Minibinder variants against the L-amino acid N-acyltransferase YncA

The target is the L-amino acid N-acyltransferase YncA from Nocardiopsaceae.

Target sequence: MPVNGTVPDVHGPTARVVAMDDPATAPMIEGLRAEYTRRYGAEAAQREMSSYPLADFAAPHGAVLLLEEEGRAVAGGALRRLDAGTAEFKRIWTAEGWRRRGLGRRVMAGLEERAAALGYRRAYLTTGPAQPEAVALYTRLGYELLDDEGWGEDGERRYYAFAKPLDGPVAPR

Starting binder sequence: SFYEDLSEEERLENELIYLVAEMGFGGSEAERVFKELGGDDEALLEAFRRKAAKEAQGFTPELERKAKRAIRLMKRFFA

The two are predicted to dock like this:
Amino acid sequence: MPVNGTVPDVHGPTARVVAMDDPATAPMIEGLRAEYTRRYGAEAAQREMSSYPLADFAAPHGAVLLLEEEGRAVAGGALRRLDAGTAEFKRIWTAEGWRRRGLGRRVMAGLEERAAALGYRRAYLTTGPAQPEAVALYTRLGYELLDDEGWGEDGERRYYAFAKPLDGPVAPR
Amino acid sequence: SFYEDLSEEERLENELIYLVAEMGFGGSEAERVFKELGGDDEALLEAFRRKAAKEAQGFTPELERKAKRAIRLMKRFFA
């Protein structure tokens, strides 16, 4: 619904790039910690949420993308530099009440666009073995499984690694 | 898998994606293997068996059941 003097985006939440320490990220951080705790336990969740310095997700090499509705983040994700040509995506999240909106696809598209704009030619990400939804998402988005990593010594799946080439800032039509 | 409510078709496709990824096949790789083997049940099952052996996994009855389920879904989506 329109508000005073502005017309809201009728396609849903509004995209915004922020710093990882911005208070606007709190719903994403809290939501991810809770989800990781449910799937992997509290110790693993703490390790994951503290595994990278905040500066990794800042300009000029990184970014945090939020999708916001009425000033509150309802989806998001982050990217950091893995190497000169490769961006690593982290912290992909959609708020529980915001399903059926395609927001995860929007987050991934936004991160890919931002990574390409920053000069990366490849996107990389991993997801744990207890996240089949993520595996399906990345596959549908054209990511390829990197079958040469993510295996334990006994053939146990430790994680899934995915990568996708990034086109330049403007792809042919 | 965005925490979205999925149609039956989307759920089945997600199941296929996850089953083949569990056994070490990416989505495009699974489609290529299916087409190269002409959708042949026994050839596809042997491909899954070889993949499991390469990863030092036993081809248990449970893994075989998953492979057979994957083959049925591959026929639905790749044929």
């Amino acid at each position: 619904m329109p508000v005073n003097g502005t017309v809201p985006d009728v396609h849903g939440p509004t995209a915004r790039v922020v710093a990882m320490d911005d208070p606007a990220t709190a719903p994403m951080i809290e939501g991810l910690r809770a989800e990781y705790t449910r799937r992997y336990g509290a110790e693993a969740a703490q390790r994951e949420m503290s595994s990278y310095p905040l500066a990794d997700f800042a300009a000029p090499h990184g970014a945090v993308l939020l999708l916001e509705e009425e000033g509150r983040a309802v989806a998001g994700g982050a990217l950091r530099r893995l190497d000169a040509g490769t961006a690593e995506f982290k912290r992909i999240w959609t708020a529980e009440g915001w399903r059926r909106r395609g927001l995860g696809r929007r987050v991934m598209a936004g991160l890919e666009e931002r990574a390409a704009a920053l000069g990366y030619r490849r996107a990389y990400l991993t997801t744990g073995p207890a996240q089949p939804e993520a595996v399906a998402l990345y596959t549908r988005l054209g990511y390829e499984l990197l079958d040469d990593e993510g295996w334990g010594e006994d053939g146990e799946r430790r994680y899934y690694a995915f990568a996708k080439p990034l086109d330049g800032p403007v792809a042919p039509r | 898998s965005f925490y979205e409510d999925l149609s039956e078709e989307e759920r089945l496709e997600n199941e296929l994606i996850y089953l083949v990824a569990e056994m070490g096949f990416g989505g495009s790789e699974a489609e290529r293997v299916f087409k190269e083997l002409g959708g042949d049940d026994e050839a596809l099952l042997e491909a899954f068996r070889r993949k499991a052996a390469k990863e030092a996994q036993g081809f248990t009855p449970e893994l075989e059941r998953k492979a057979k389920r994957a083959i049925r879904l591959m026929k639905r989506f790749f044929a």

Every structure and every effect on binding here comes from a computational model's assessment of the interface, and none is measured.

The first candidate carries Tyr18→Phe in the binder's first helix. Tyr18 hydrogen bonds to the backbone of target Pro129 and rests against target Pro132, Val135 and Tyr160. What happens to predicted binding is that it drops sharply. The model cannot place this binder reliably. Phenylalanine keeps the ring but lacks the hydroxyl, so the hydrogen bond is probably an important anchor. The starting design remains the current lead.

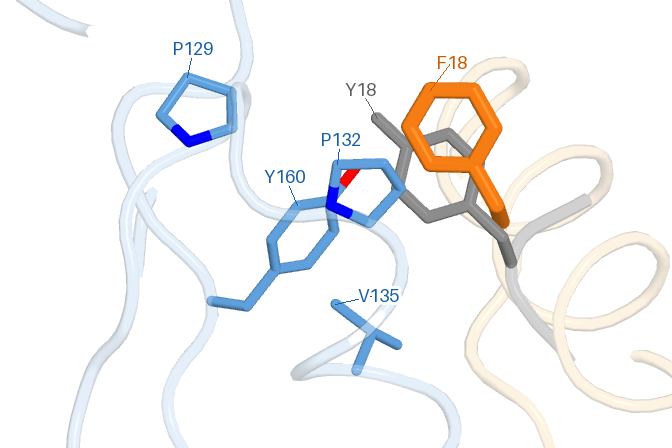
Tyr18→Phe, with the old side chain in gray, the new one in orange, and target Pro129, Pro132, Val135 and Tyr160 in blue. Here and below, any dashes link polar atoms that lie close in one sampled model; the text counts only contacts that most of the models share.

Ala21→Ile sits a turn further along the helix, where alanine lies against target Tyr160 and its backbone hydrogen bonds to target Arg157. On a quick pass, the change seems to hurt predicted binding badly. No dependable binding arrangement emerges, possibly because a branched side chain needs more room than this close approach allows. Ala21 stays.

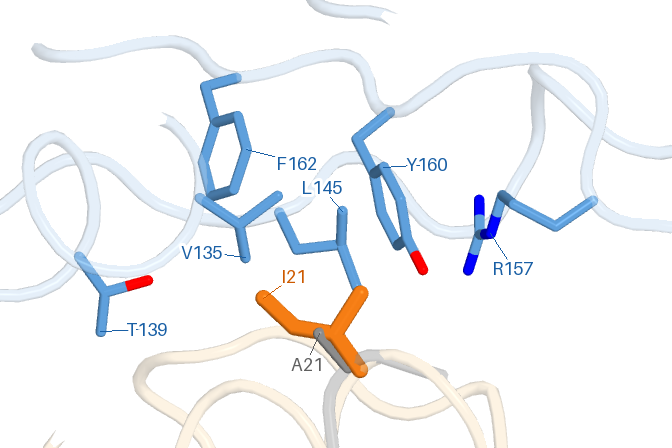
Ala21→Ile laid onto the earlier design's pose, among target Val135, Thr139, Leu145, Arg157, Tyr160 and Phe162.

Ser28→Lys replaces a serine in the second helix that hydrogen bonds to target Glu144. The takeaway is that modelled binding deteriorates. The binder's position becomes uncertain. Lysine might be expected to suit a neighbouring glutamate, so the contacts do not explain the loss. The change is dropped.

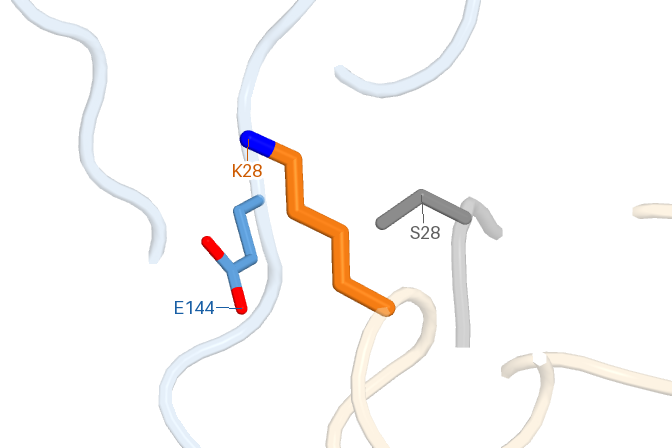
Ser28→Lys beside target Glu144.

The binder is next changed by Glu22→Gln, at a first-helix position that only grazes target Trp151 and Tyr160. What follows for predicted binding is enhancement. Gln22 keeps those faint contacts and also brushes target Arg157. A neutral amide may be easier than a carboxylate to shield from water beside aromatic rings. This candidate becomes the current lead.

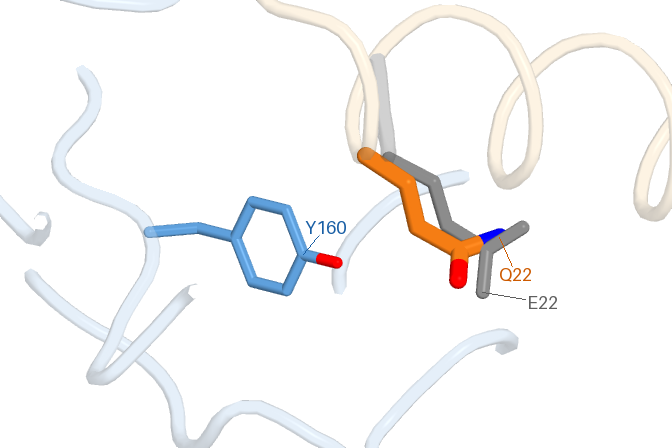
Glu22→Gln beside target Tyr160.

Ala56→Gln falls in the loop after the third helix, where alanine lightly contacts target Asp154 and Gly155. In a word, the predicted effect is neutral. Glutamine also reaches target Glu153, but all these contacts remain marginal, probably too marginal to matter. The current lead is unchanged.

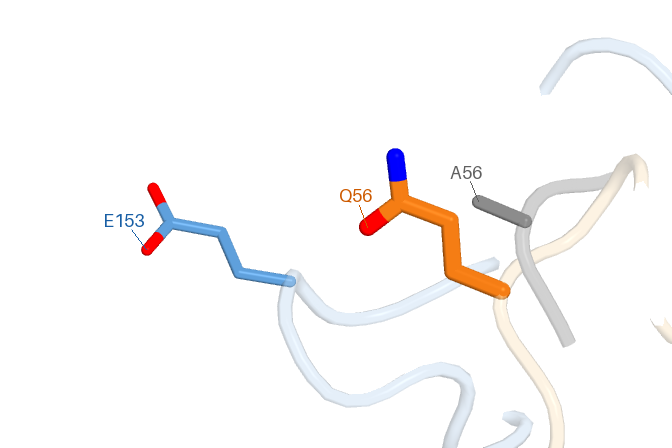
Ala56→Gln beside target Glu153.

Asn14→Met/Phe25→Ser alters the first helix and the loop after it. Asn14 sits against target Ala136 and hydrogen bonds to target Arg140, while Phe25 just reaches target Leu145. With this pair, computed binding goes down steeply. The model finds no convincing complex. Methionine cannot reproduce the amide's hydrogen bond, and serine removes a ring that may support the binder's fold, but the two effects cannot be separated. Neither change is kept.

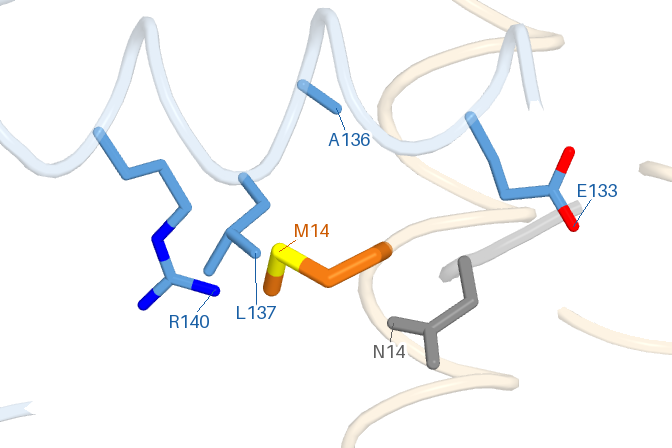
Asn14→Met among target Glu133, Ala136, Leu137 and Arg140.

Gly27→Tyr/Ala56→Asn pairs a second-helix change with a loop change. Gly27 skims target Thr139, and Ala56 skims target Asp154 and Gly155. At a glance, the pair seems to help predicted binding greatly. Tyr27 now packs against Thr139, while Asn56 makes only light contact with target Glu153, Asp154 and Gly155. Binder Glu55 also no longer sits close to the like charge of target Asp147. The added aromatic surface is a plausible cause, though this candidate alone cannot assign credit. Both changes enter the current lead, alongside Gln22.

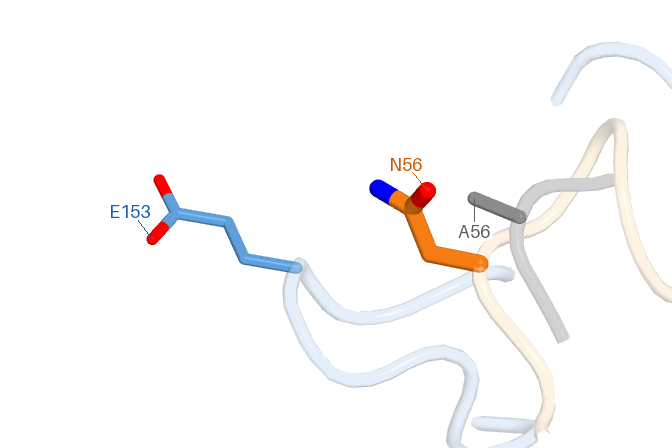
Ala56→Asn beside target Glu153.

Glu4→Gln/Glu10→Arg replaces two acidic residues. Glu4, in the opening loop, forms a salt bridge with target Arg100 in the current lead, and Glu10, in the first helix, grazes target Arg140. The takeaway here is that predicted binding deteriorates severely. The binder has no well-defined placement. Losing the salt bridge or bringing a positive charge near Arg140 could each be responsible. The pair is set aside.

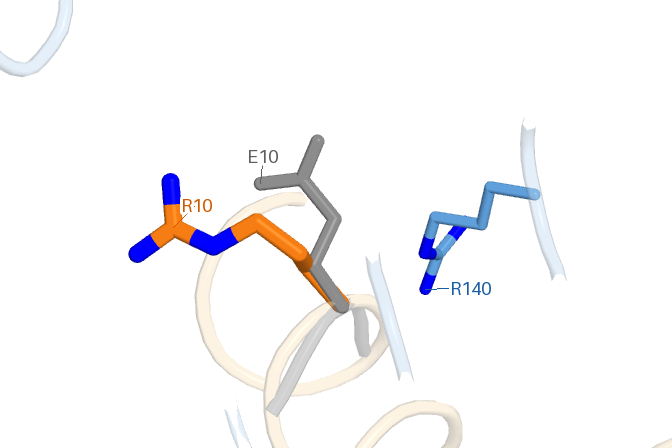
Glu10→Arg laid onto the earlier design's pose, beside target Arg140.

The binder's loop is changed by Asn56→Gly, removing a side chain at the fringe of target Glu153, Asp154 and Gly155. What follows is no net effect on modelled binding. Gly56 loses touch with Glu153, and binder Gln57 loses its hydrogen bond to the Gly155 backbone. Binder Glu10 gains a backbone hydrogen bond to target Arg140, while binder Glu55 again approaches target Asp147. Asn56 thus appears dispensable, which points to Tyr27 as the likely source of the earlier gain. The current lead keeps Asn56.

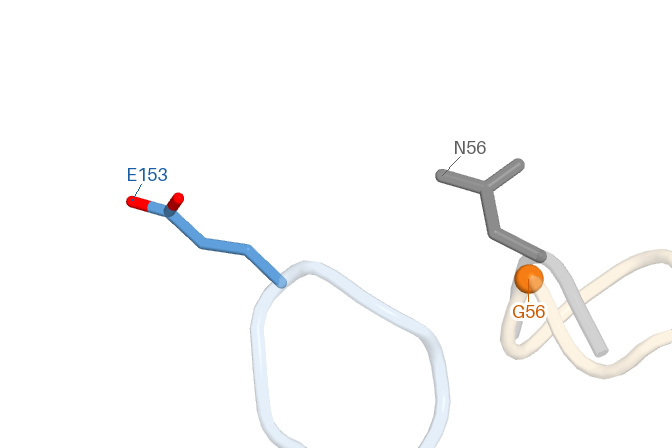
Asn56→Gly beside target Glu153.

Glu10→Ser changes only the first-helix glutamate that brushes target Arg140. Summed up briefly, the prediction is much worse. The model settles on no reliable complex. So slight a contact does not explain so large a loss, although the negative charge may help offset Arg140 or stabilise the binder's helix. That would also fit the result for the pair containing Arg10. Glu10 is retained.

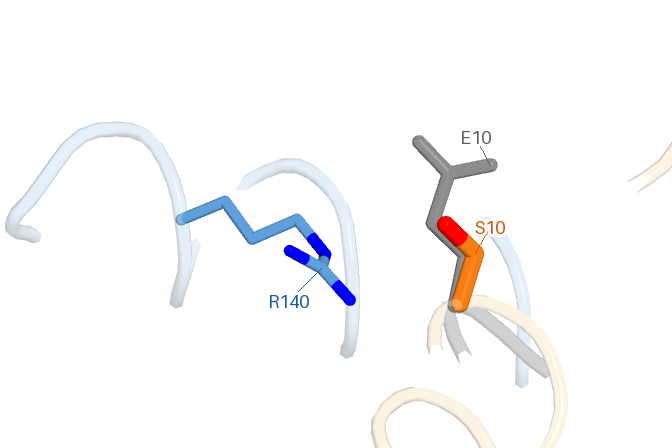
Glu10→Ser laid onto the earlier design's pose, beside target Arg140.

Ser28→Asp returns to the second helix, where serine now makes only faint contact with target Glu144. What happens to predicted binding is that it falls a long way. No trustworthy pose results. Repulsion from Glu144 may contribute, but lysine also lowers the prediction, so the site may tolerate charge of either sign poorly. Ser28 stays.

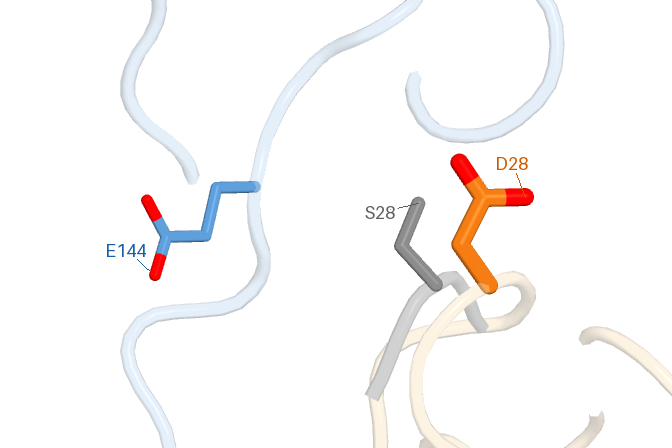
Ser28→Asp beside target Glu144.

Glu55→His lies in the third helix, where glutamate rests on target Trp151 and hydrogen bonds to it. On a quick pass, this seems to help computed binding. His55 keeps both interactions, lies against target Asp147 and hydrogen bonds to its backbone. Binder Lys54 also gains a salt bridge with Asp147. Replacing a negative charge with a ring that can donate a hydrogen bond probably suits this acidic loop. His55 joins the current lead.

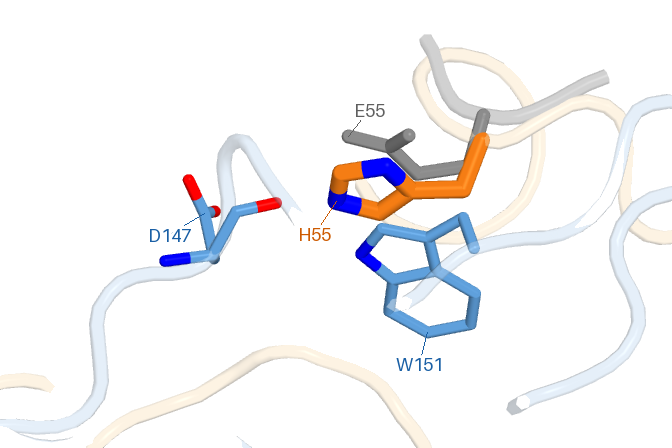
Glu55→His beside target Asp147 and Trp151.

Ser28→Ala removes the hydroxyl from a second-helix residue that by now has no persistent target contact. The takeaway is that predicted binding holds steady. Alanine makes no lasting contact either. Taken with the lysine and aspartate results, this suggests that being small and uncharged matters more here than hydrogen bonding. The change is not carried forward.

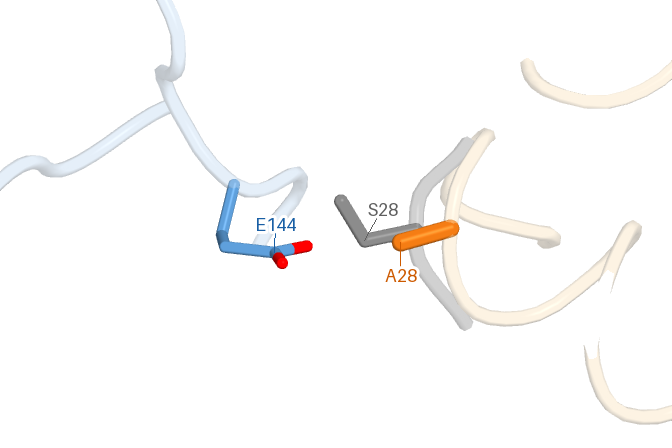
Ser28→Ala near target Glu144.

The opening loop is changed by Leu6→Met, where leucine just reaches target Arg100. No net effect on modelled binding follows. Methionine lies more fully against Arg100, and binder Glu13 gains packing against target Arg140, but these contacts may be too exposed to add much. Leu6 stays.

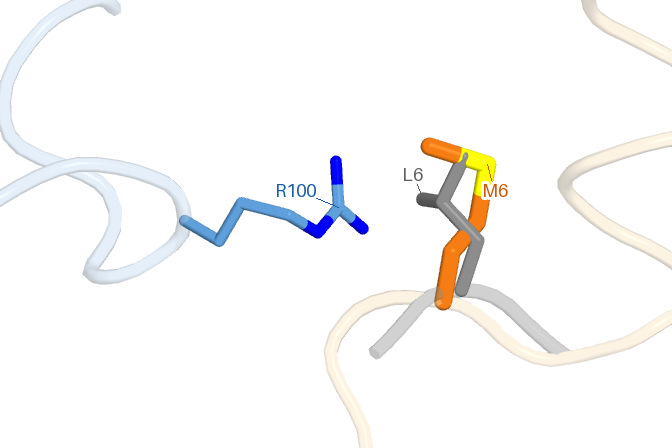
Leu6→Met beside target Arg100.

Lys68→Arg sits in the fourth helix, where lysine has no consistent contact with the target. In a word, the prediction is neutral. Arginine also stays clear of the target, and preserving a charge away from the interface presumably alters little. The current lead stands.

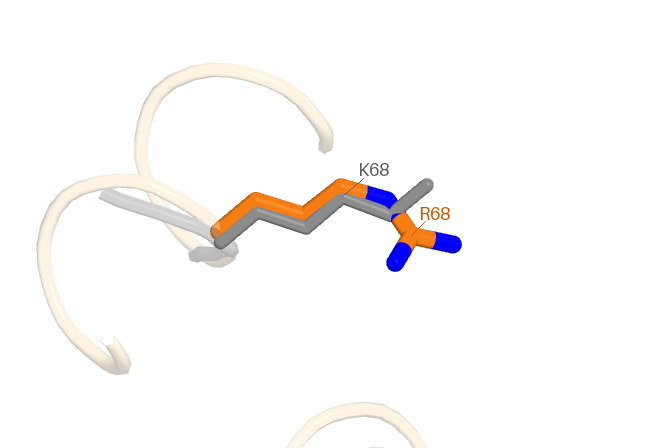
Lys68→Arg, with no target residue close enough to be drawn.

The best design overall carries Glu22→Gln/Gly27→Tyr/Glu55→His/Ala56→Asn. It is predicted to bind far better than the starting design, and its interface is modelled with confidence.

Final binder sequence: SFYEDLSEEERLENELIYLVAQMGFGYSEAERVFKELGGDDEALLEAFRRKAAKHNQGFTPELERKAKRAIRLMKRFFA

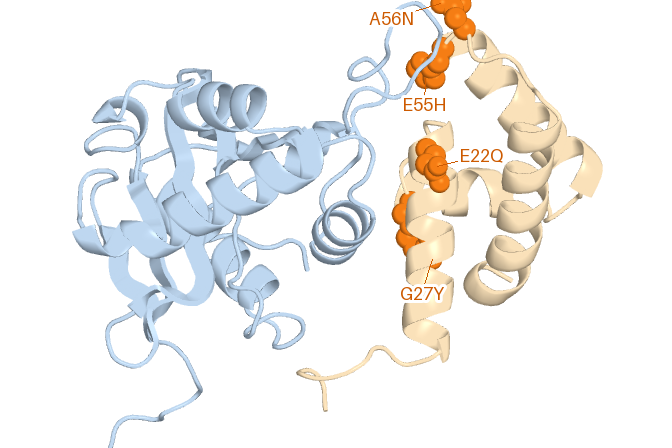
The whole final complex, with the target in pale blue, the binder in pale orange and the side chains that differ from the start as orange spheres.

Against this target, the predictions favor an interface built on the binder's first helix. Tyr18 supplies a ring for target Pro132, Val135 and Tyr160 and a hydroxyl for the Pro129 backbone, while a small Ala21 fits against Tyr160. Binder Ile17, never varied, provides hydrophobic contact with target Val135, Thr139 and Arg140. Binder Glu10, Glu13 and Asn14 surround Arg140 with acidic and polar groups, though only Glu10 is tested alone. At position 22, neutral glutamine is preferred to glutamate.

Beyond that helix, the predictions appear to favor tyrosine at position 27 against target Thr139. They also favor histidine at 55 against target Asp147 and Trp151, with binder Lys51 and Lys54 pairing with Asp147. Binder positions 6, 56 and 68 tolerate the substitutions tried. The changes to avoid, on these predictions, are removing the Tyr18 hydroxyl, adding branched bulk at 21, giving up the glutamate at 10, and placing a charged side chain of either sign at 28.